# Side-chain swaps in a minibinder against a bacterial glutamine amidotransferase-related protein

The binder covers a largely hydrophobic surface of a bacterial glutamine amidotransferase-related protein, made up of an exposed strand edge, a neighboring helix and nearby loops. The 71-residue minibinder pairs a short strand with that edge and rests two helices alongside it. All structures and binding effects here are computed, and none has been tested experimentally.

Target sequence: MDGLLTDGRPFLAVCLSHQVVGHRLGLRLPRREVPNQGVQKEIDLFGHRECVGFYNSFSLRSAADQVLAAGIGPVEICRDVSGEVHGLRGPFFATIQFHAESVLTRDGVRILGRLLTDILAHHTSYAMAQELPIT

Starting binder: NDDDLEVLVPDPDEENSPALARRWERLFERILREFERELKRAGGASRRRIRRIIRMLRRIIRRFKRRRRRQ

The predicted pose of the binder on its target:
């Protein structure tokens, strides 16, 4: 995980890996009062209403919609009104708490396809910024 | 490499979860087919972007297949 973030290598992180990334960025990761044990929820995922499956006992939390991560750049925090984080979108990566591969997730193909497109687009801009000439 | 995207899912190579690893492989295969269909309709800069995504997806799927076979 640290190598991917340090080197700016593009990645998608799901569930446990999403939690590791968020915690690495300074977000709290408390245990949920009521664990999700195969629960379908409708969420706002980066401006799109999606119906997705959750299986987590821990959840990232944030009071903000963005964090500026040292050495990485701005990271968008997708959270609900209570502060529970469902996803992160950074300069070369995206993360999600839910399982896009689950039968409880509608349109997992479209959801992941959009996230992969975002990662590639962001990484292209990030990589170009890193290729500054040295004279 | 620009086309190398790492996918970090819970224990995709874990011996006790071959069904979960297979679900991810199948999901990426479905995504690949969607972008292949989009390529047929795309023009200009959209074609270049879609081709790049297709290459990335093929590499992801190959990595999942290699990891599963080591289980």
């Amino acid at each position: 995980m640290d190598g991917l973030l340090t080197d700016g290598r593009p990645f998608l992180a799901v569930c446990l890996s999403h939690q590791v990334v968020g915690h690495r960025l300074g977000l709290r990761l408390p245990r949920r009062e009521v664990p999700n044990q195969g629960v379908q929820k409708e969420i706002d995922l980066f401006g799109h209403r999606e119906c997705v499956g959750f299986y987590n006992s821990f959840s990232l939390r944030s009071a903000a919609d963005q964090v500026l991560a040292a050495g990485i750049g701005p990271v968008e925090i997708c959270r609900d009104v209570s502060g529970e984080v469902h996803g992160l979108r950074g300069p070369f990566f995206a993360t999600i708490q839910f399982h896009a591969e689950s039968v409880l997730t509608r349109d997992g193909v479209r959801i992941l396809g959009r996230l992969l497109t975002d990662i590639l687009a962001h990484h292209t801009s990030y990589a170009m910024a890193q290729e500054l000439p040295i004279t | 490499n620009d086309d190398d995207l790492e996918v970090l899912v819970p224990d995709p190579d874990e011996e006790n979860s071959p069904a979960l690893a297979r679900r991810w492989e199948r999901l990426f295969e479905r995504i690949l087919r969607e972008f292949e269909r989009e390529l047929k309709r795309a023009g200009g800069a959209s074609r270049r972007r879609i081709r790049r995504i297709i290459r990335m997806l093929r590499r992801i799927i190959r990595r999942f297949k290699r990891r599963r076979r080591r289980q």

## Round 1: L8F/P12I

Binder L8 lies in the strand, touching target M1, L4 and A13 and hydrogen-bonding through its backbone to L12, V14 and S17. Binder P12, in a loop, has no consistent contact.

The pair is predicted to bind better and is carried forward. F8 loses the S17 bond but adds target F11, while I12 makes no steady contact. Binder V7 and P10 gain target L12 and H99, respectively. The larger ring may fill the hydrophobic patch more fully, although neither swap is tested alone.

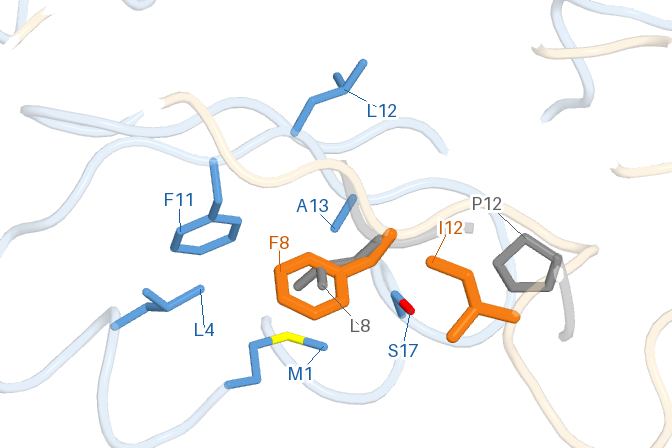
L8F/P12I near target M1, L4, F11 and A13, with old side chains gray, new ones orange and target residues blue. Throughout, dashed lines are the polar contacts of just the one model drawn; only those that persist from model to model count as bonds in the text.

## Round 2: L57K

Binder L57, in the second helix, only grazes target L116.

Lysine is far inferior by the score, and no reliable bound arrangement emerges. So light a contact explains little, but a charge here may disturb the binder's own packing.

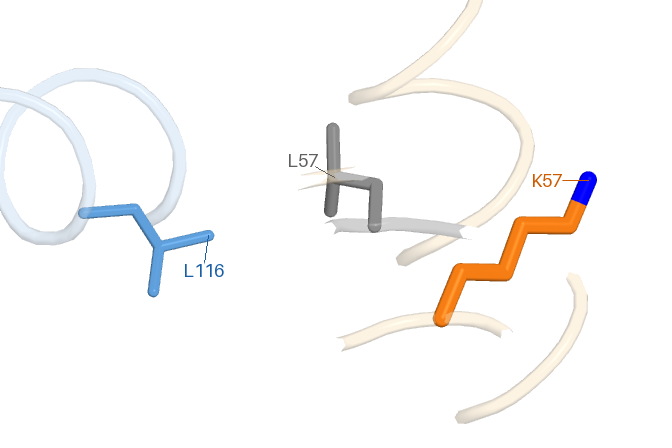
L57K beside target L116.

## Round 3: P10N

Binder P10 sits in the loop after the strand, against target V14 and H99.

Predicted binding is much worse. Asparagine merely brushes target V14 through S17, and binder V7 loses target L12. Proline's rigid, nonpolar ring probably helps hold the loop and strand in place.

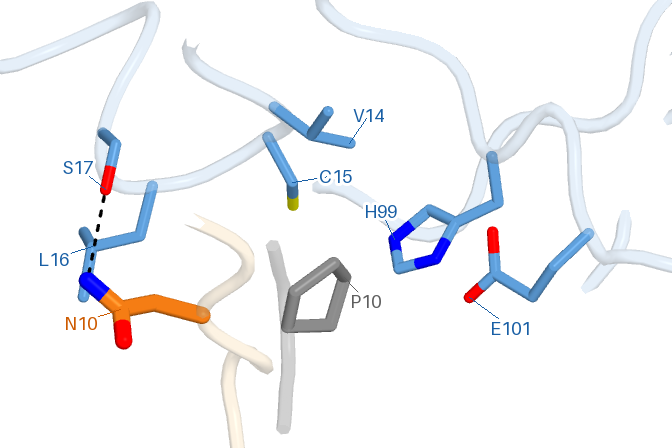
P10N with target V14 through S17 and H99.

## Round 4: I31K

Binder I31, in the first helix, rests on target V109 and L112.

The swap scores as greatly inferior, leaving the binder's placement uncertain. Burying a charge against these nonpolar side chains is likely costly.

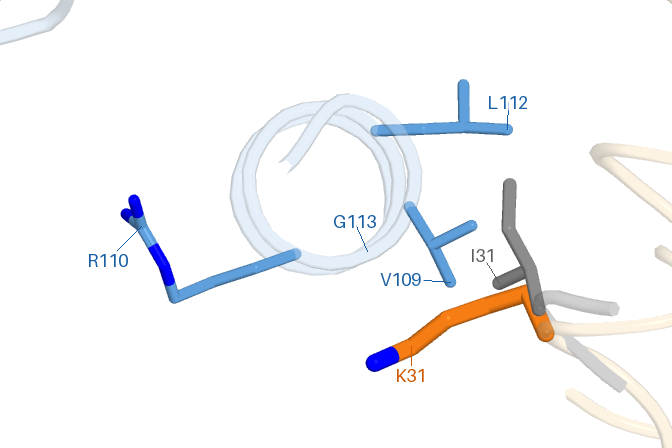
I31K facing target V109 and L112.

## Round 5: P10E/L27I

Binder P10 touches target V14 and H99, while binder L27, in the first helix, contacts target A100, E101, V109 and L112.

Together the swaps are predicted to bind far worse. E10 shifts to target L16 and hydrogen-bonds to S17, and I27 retains only E101. Binder V7 and I53 lose target L12 and T117, respectively. The new bond apparently cannot offset the lost packing, though either swap could be responsible.

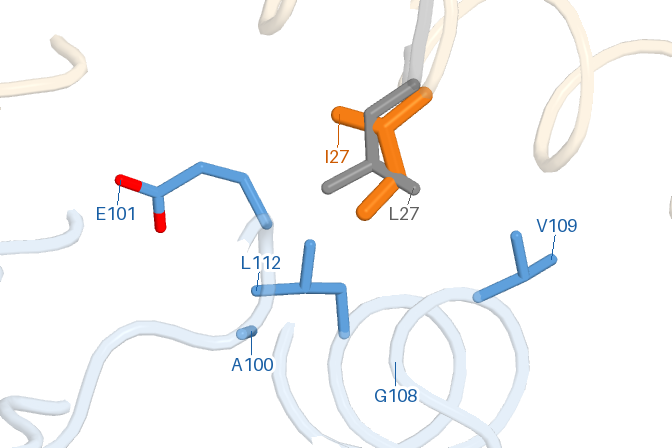
L27I among target A100, E101, V109 and L112.

## Round 6: V9L/P10S

Binder loop residues V9 and P10 both lie against target V14, and the proline also reaches H99.

By the score, this variant is much inferior. L9 keeps target V14, but S10 only skims V14 and L16, and binder V7 again loses target L12. The resemblance to round 3 suggests proline loss as the cause, without clearing V9L.

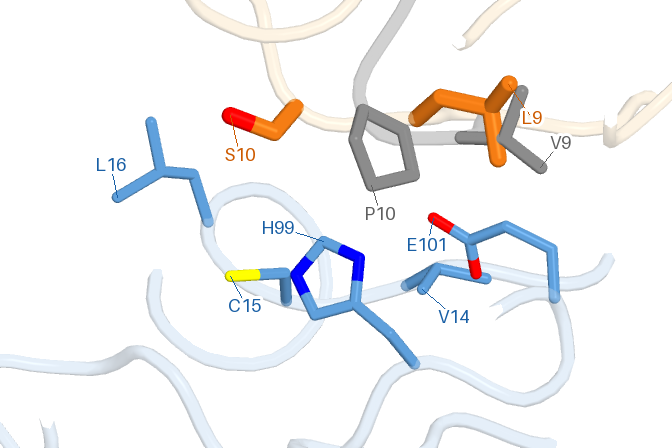
V9L/P10S near target V14, L16 and H99.

## Round 7: L27E

Binder L27 bridges target loop residues A100 and E101 and helix residues V109 and L112.

Glutamate is predicted to bind far worse, and the complex cannot be modeled with confidence. A carboxylate probably suits neither the nonpolar patch nor the like charge of target E101.

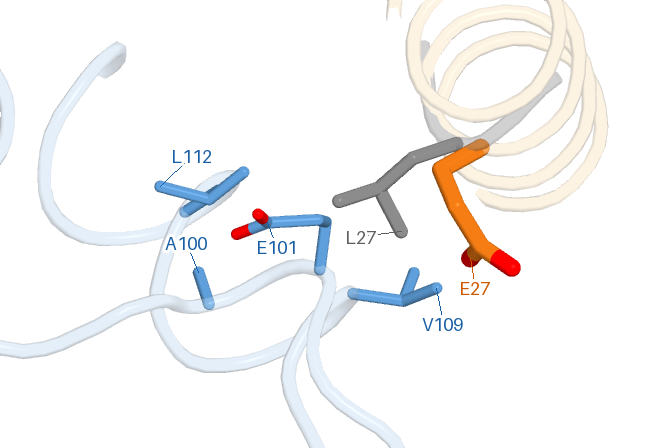
L27E overlaid near target A100, E101, V109 and L112.

## Round 8: F35H

Binder F35, in the first helix, lies over target G113.

Histidine is inferior by the score. It makes only glancing contact with target G113 and T117. Glycine leaves a flat patch on the helix, which a smaller, more polar ring likely covers less well.

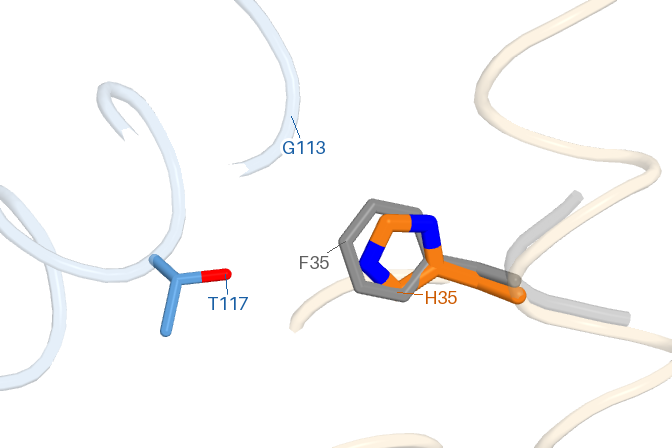
F35H beside target G113 and T117.

## Round 9: I53L

Binder I53, in the second helix, contacts target T117 and L120.

Leucine is superior by the score, and this variant becomes the best design so far. L53 keeps both contacts and adds target L116. Branching farther from the backbone plausibly extends its reach, and leucine also tends to favor helices.

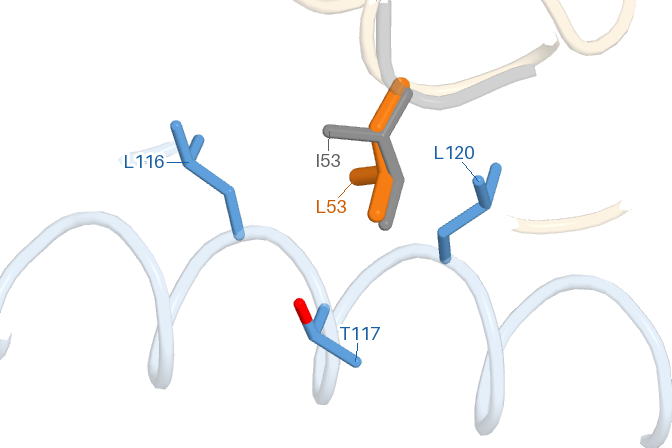
I53L against target L116, T117 and L120.

## Round 10: E6P/M56I

Binder E6, in the strand, touches target L4 and forms backbone hydrogen bonds with target P10 and L12. Binder M56, in the second helix, meets target L116.

The combination is predicted to bind much worse. The binder shifts, putting P6 against target P10, I119 and L120, and I56 against L120. Binder V7 takes over the backbone bonds, and binder L5 loses target P10, F11 and L116. Proline lacks an amide hydrogen, which may force the strands out of register.

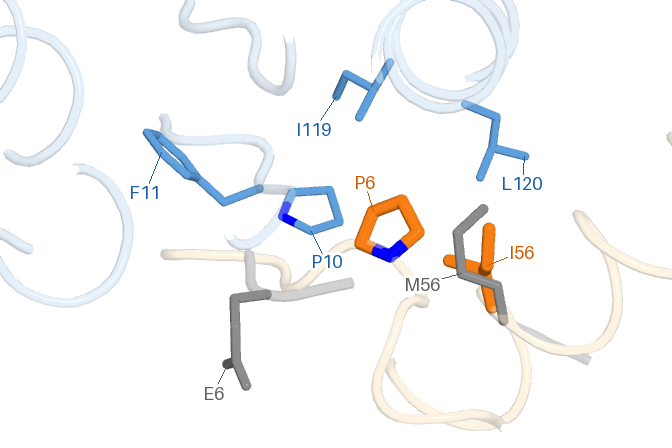
An overlay of E6P/M56I with target P10, F11, I119 and L120.

## Round 11: W24N/F28Y

In the first helix, binder W24 contacts target V14, E101 and L112 and hydrogen-bonds to E101. Binder F28 has no steady target partner.

The score rates the pair as far inferior, and no dependable binding position is found. Losing tryptophan's broad surface could matter, but this round cannot separate the swaps.

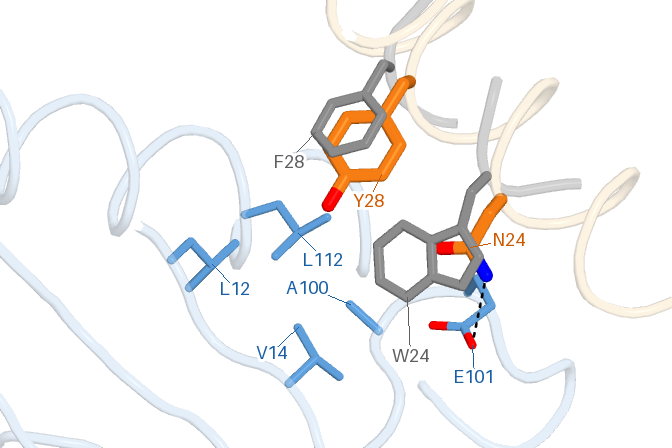
W24N/F28Y near target L12, V14, E101 and L112.

## Round 12: D2P/F8V

Binder D2, in the opening loop, makes no regular contact. Binder F8 covers target M1, L4, F11 and A13.

This variant is predicted to bind worse. P2 reaches target H123, while V8 keeps the strand pairing but trades target L4 and F11 for S17. Binder P10 slips from target V14 and H99 to L16, W24 loses its hydrogen bond, and F28 gains target L112 and L116. Valine may underfill the patch, though D2P could contribute.

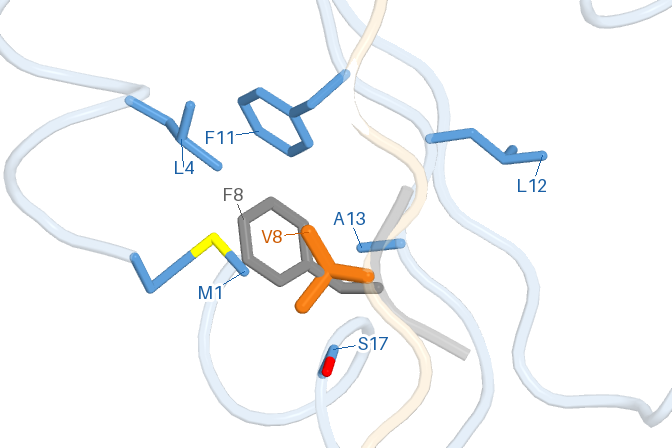
F8V among target M1, L4, F11, A13 and S17.

## Round 13: E6P

Binder E6, which pairs through its backbone with target P10 and L12, is now swapped alone.

The result is far inferior by the score. The binder again shifts, P6 meets target P10, I119 and L120, and binder L5 loses the same contacts as in round 10. E6P therefore suffices for a large predicted loss, probably by breaking the strand pairing, and the effect of M56I remains unknown.

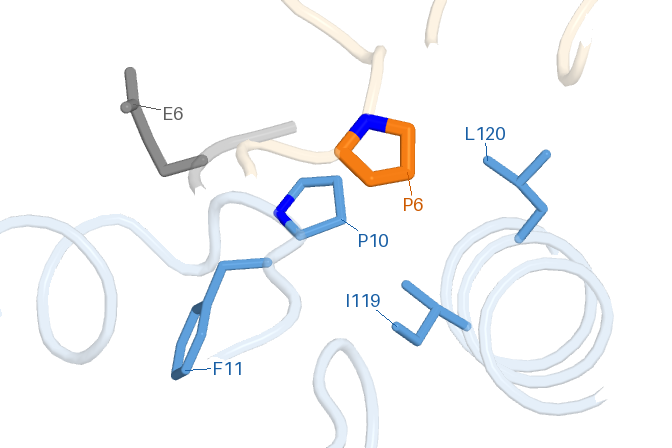
An overlay of E6P with target P10, F11, I119 and L120.

## Round 14: L5Y/R30T

Binder L5, just before the strand, nestles among target P10, F11, L116 and I119. Binder R30, in the first helix, touches target V109.

Binding is predicted to be much worse. Y5 has only faint contact with target P10 and L120, whereas T30 retains V109 and binder F28 gains target L112. Tyrosine may be too bulky for the leucine's pocket, but R30T cannot be excluded.

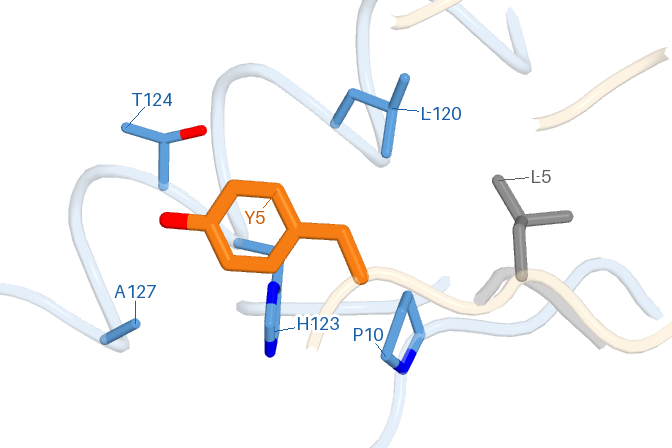
L5Y overlaid near target P10, L120, H123 and T124.

## Round 15: L27A/F35H

Binder L27 spans target A100, E101, V109 and L112, and binder F35 covers target G113.

The pair proves greatly inferior by the score. A27 scarcely reaches target V109 and L112, H35 only brushes T117, and binder M56 loses target L116. F35H alone cost less in an earlier design, so alanine probably adds to the loss by leaving a cavity.

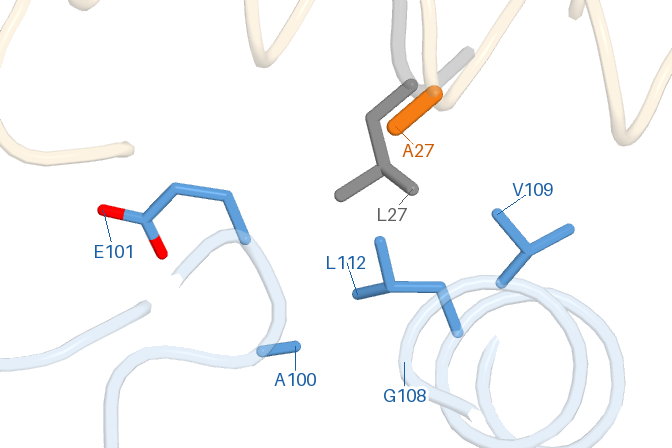
L27A with target A100, E101, V109 and L112.

## Round 16: F28Y

Binder F28, in the first helix, has no persistent target contact in the best design so far.

Tyrosine is predicted to bind far worse, with no trustworthy placement. The contacts do not explain this, although the added hydroxyl may be buried without a partner. F28Y alone could thus account for round 11, leaving the effect of W24N unresolved.

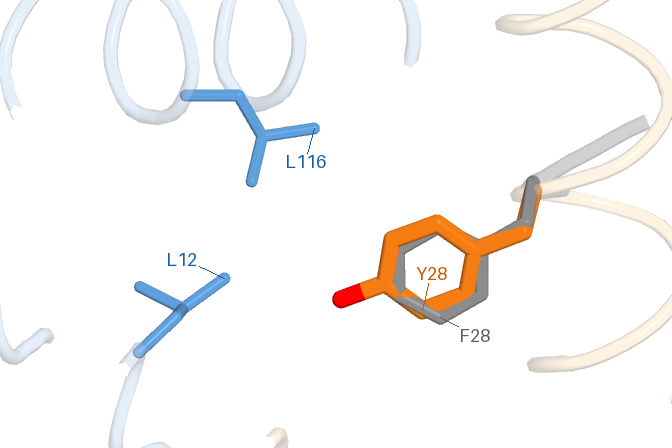
F28Y near target L12 and L116.

## Final design

The best design overall comes from round 9 and carries L8F/P12I/I53L. It is predicted to bind far better than the starting design, with a confidently modeled interface.

Final binder: NDDDLEVFVPDIDEENSPALARRWERLFERILREFERELKRAGGASRRRIRRLIRMLRRIIRRFKRRRRRQ

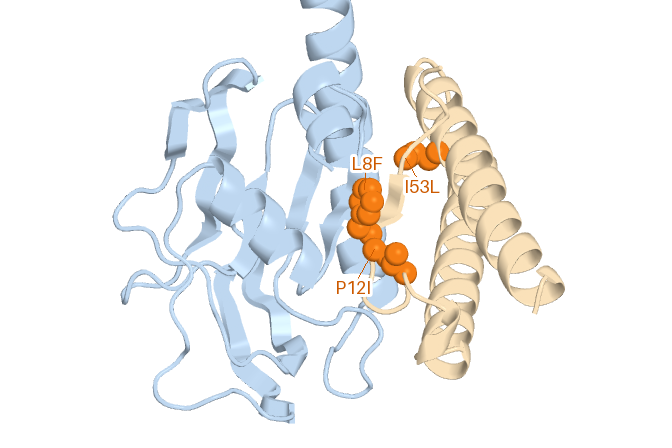
The final complex, with the target pale blue, the binder pale orange and the side chains changed by L8F/P12I/I53L as orange spheres.

## What the target wants from a binder

The predictions favor a strand that pairs with the target's edge through binder positions 6 and 8, with an intact backbone amide at 6 and proline at 10. Less certainly, since these positions change only in paired swaps, they favor leucine at 5 and an aromatic ring at 8.

In the binder's helices, they favor leucine at 27 and isoleucine at 31 against target V109 and L112, phenylalanine at 35 over target G113, and leucine at 53 against target L116, T117 and L120. Binder W24 contributes broad modeled contact, though its necessity is unproven.

They disfavor proline at binder position 6, polar replacements at 10 and 35, and charges at 27, 31 and 57. Binder F28 and L57 are best preserved too, despite making little direct contact with the target.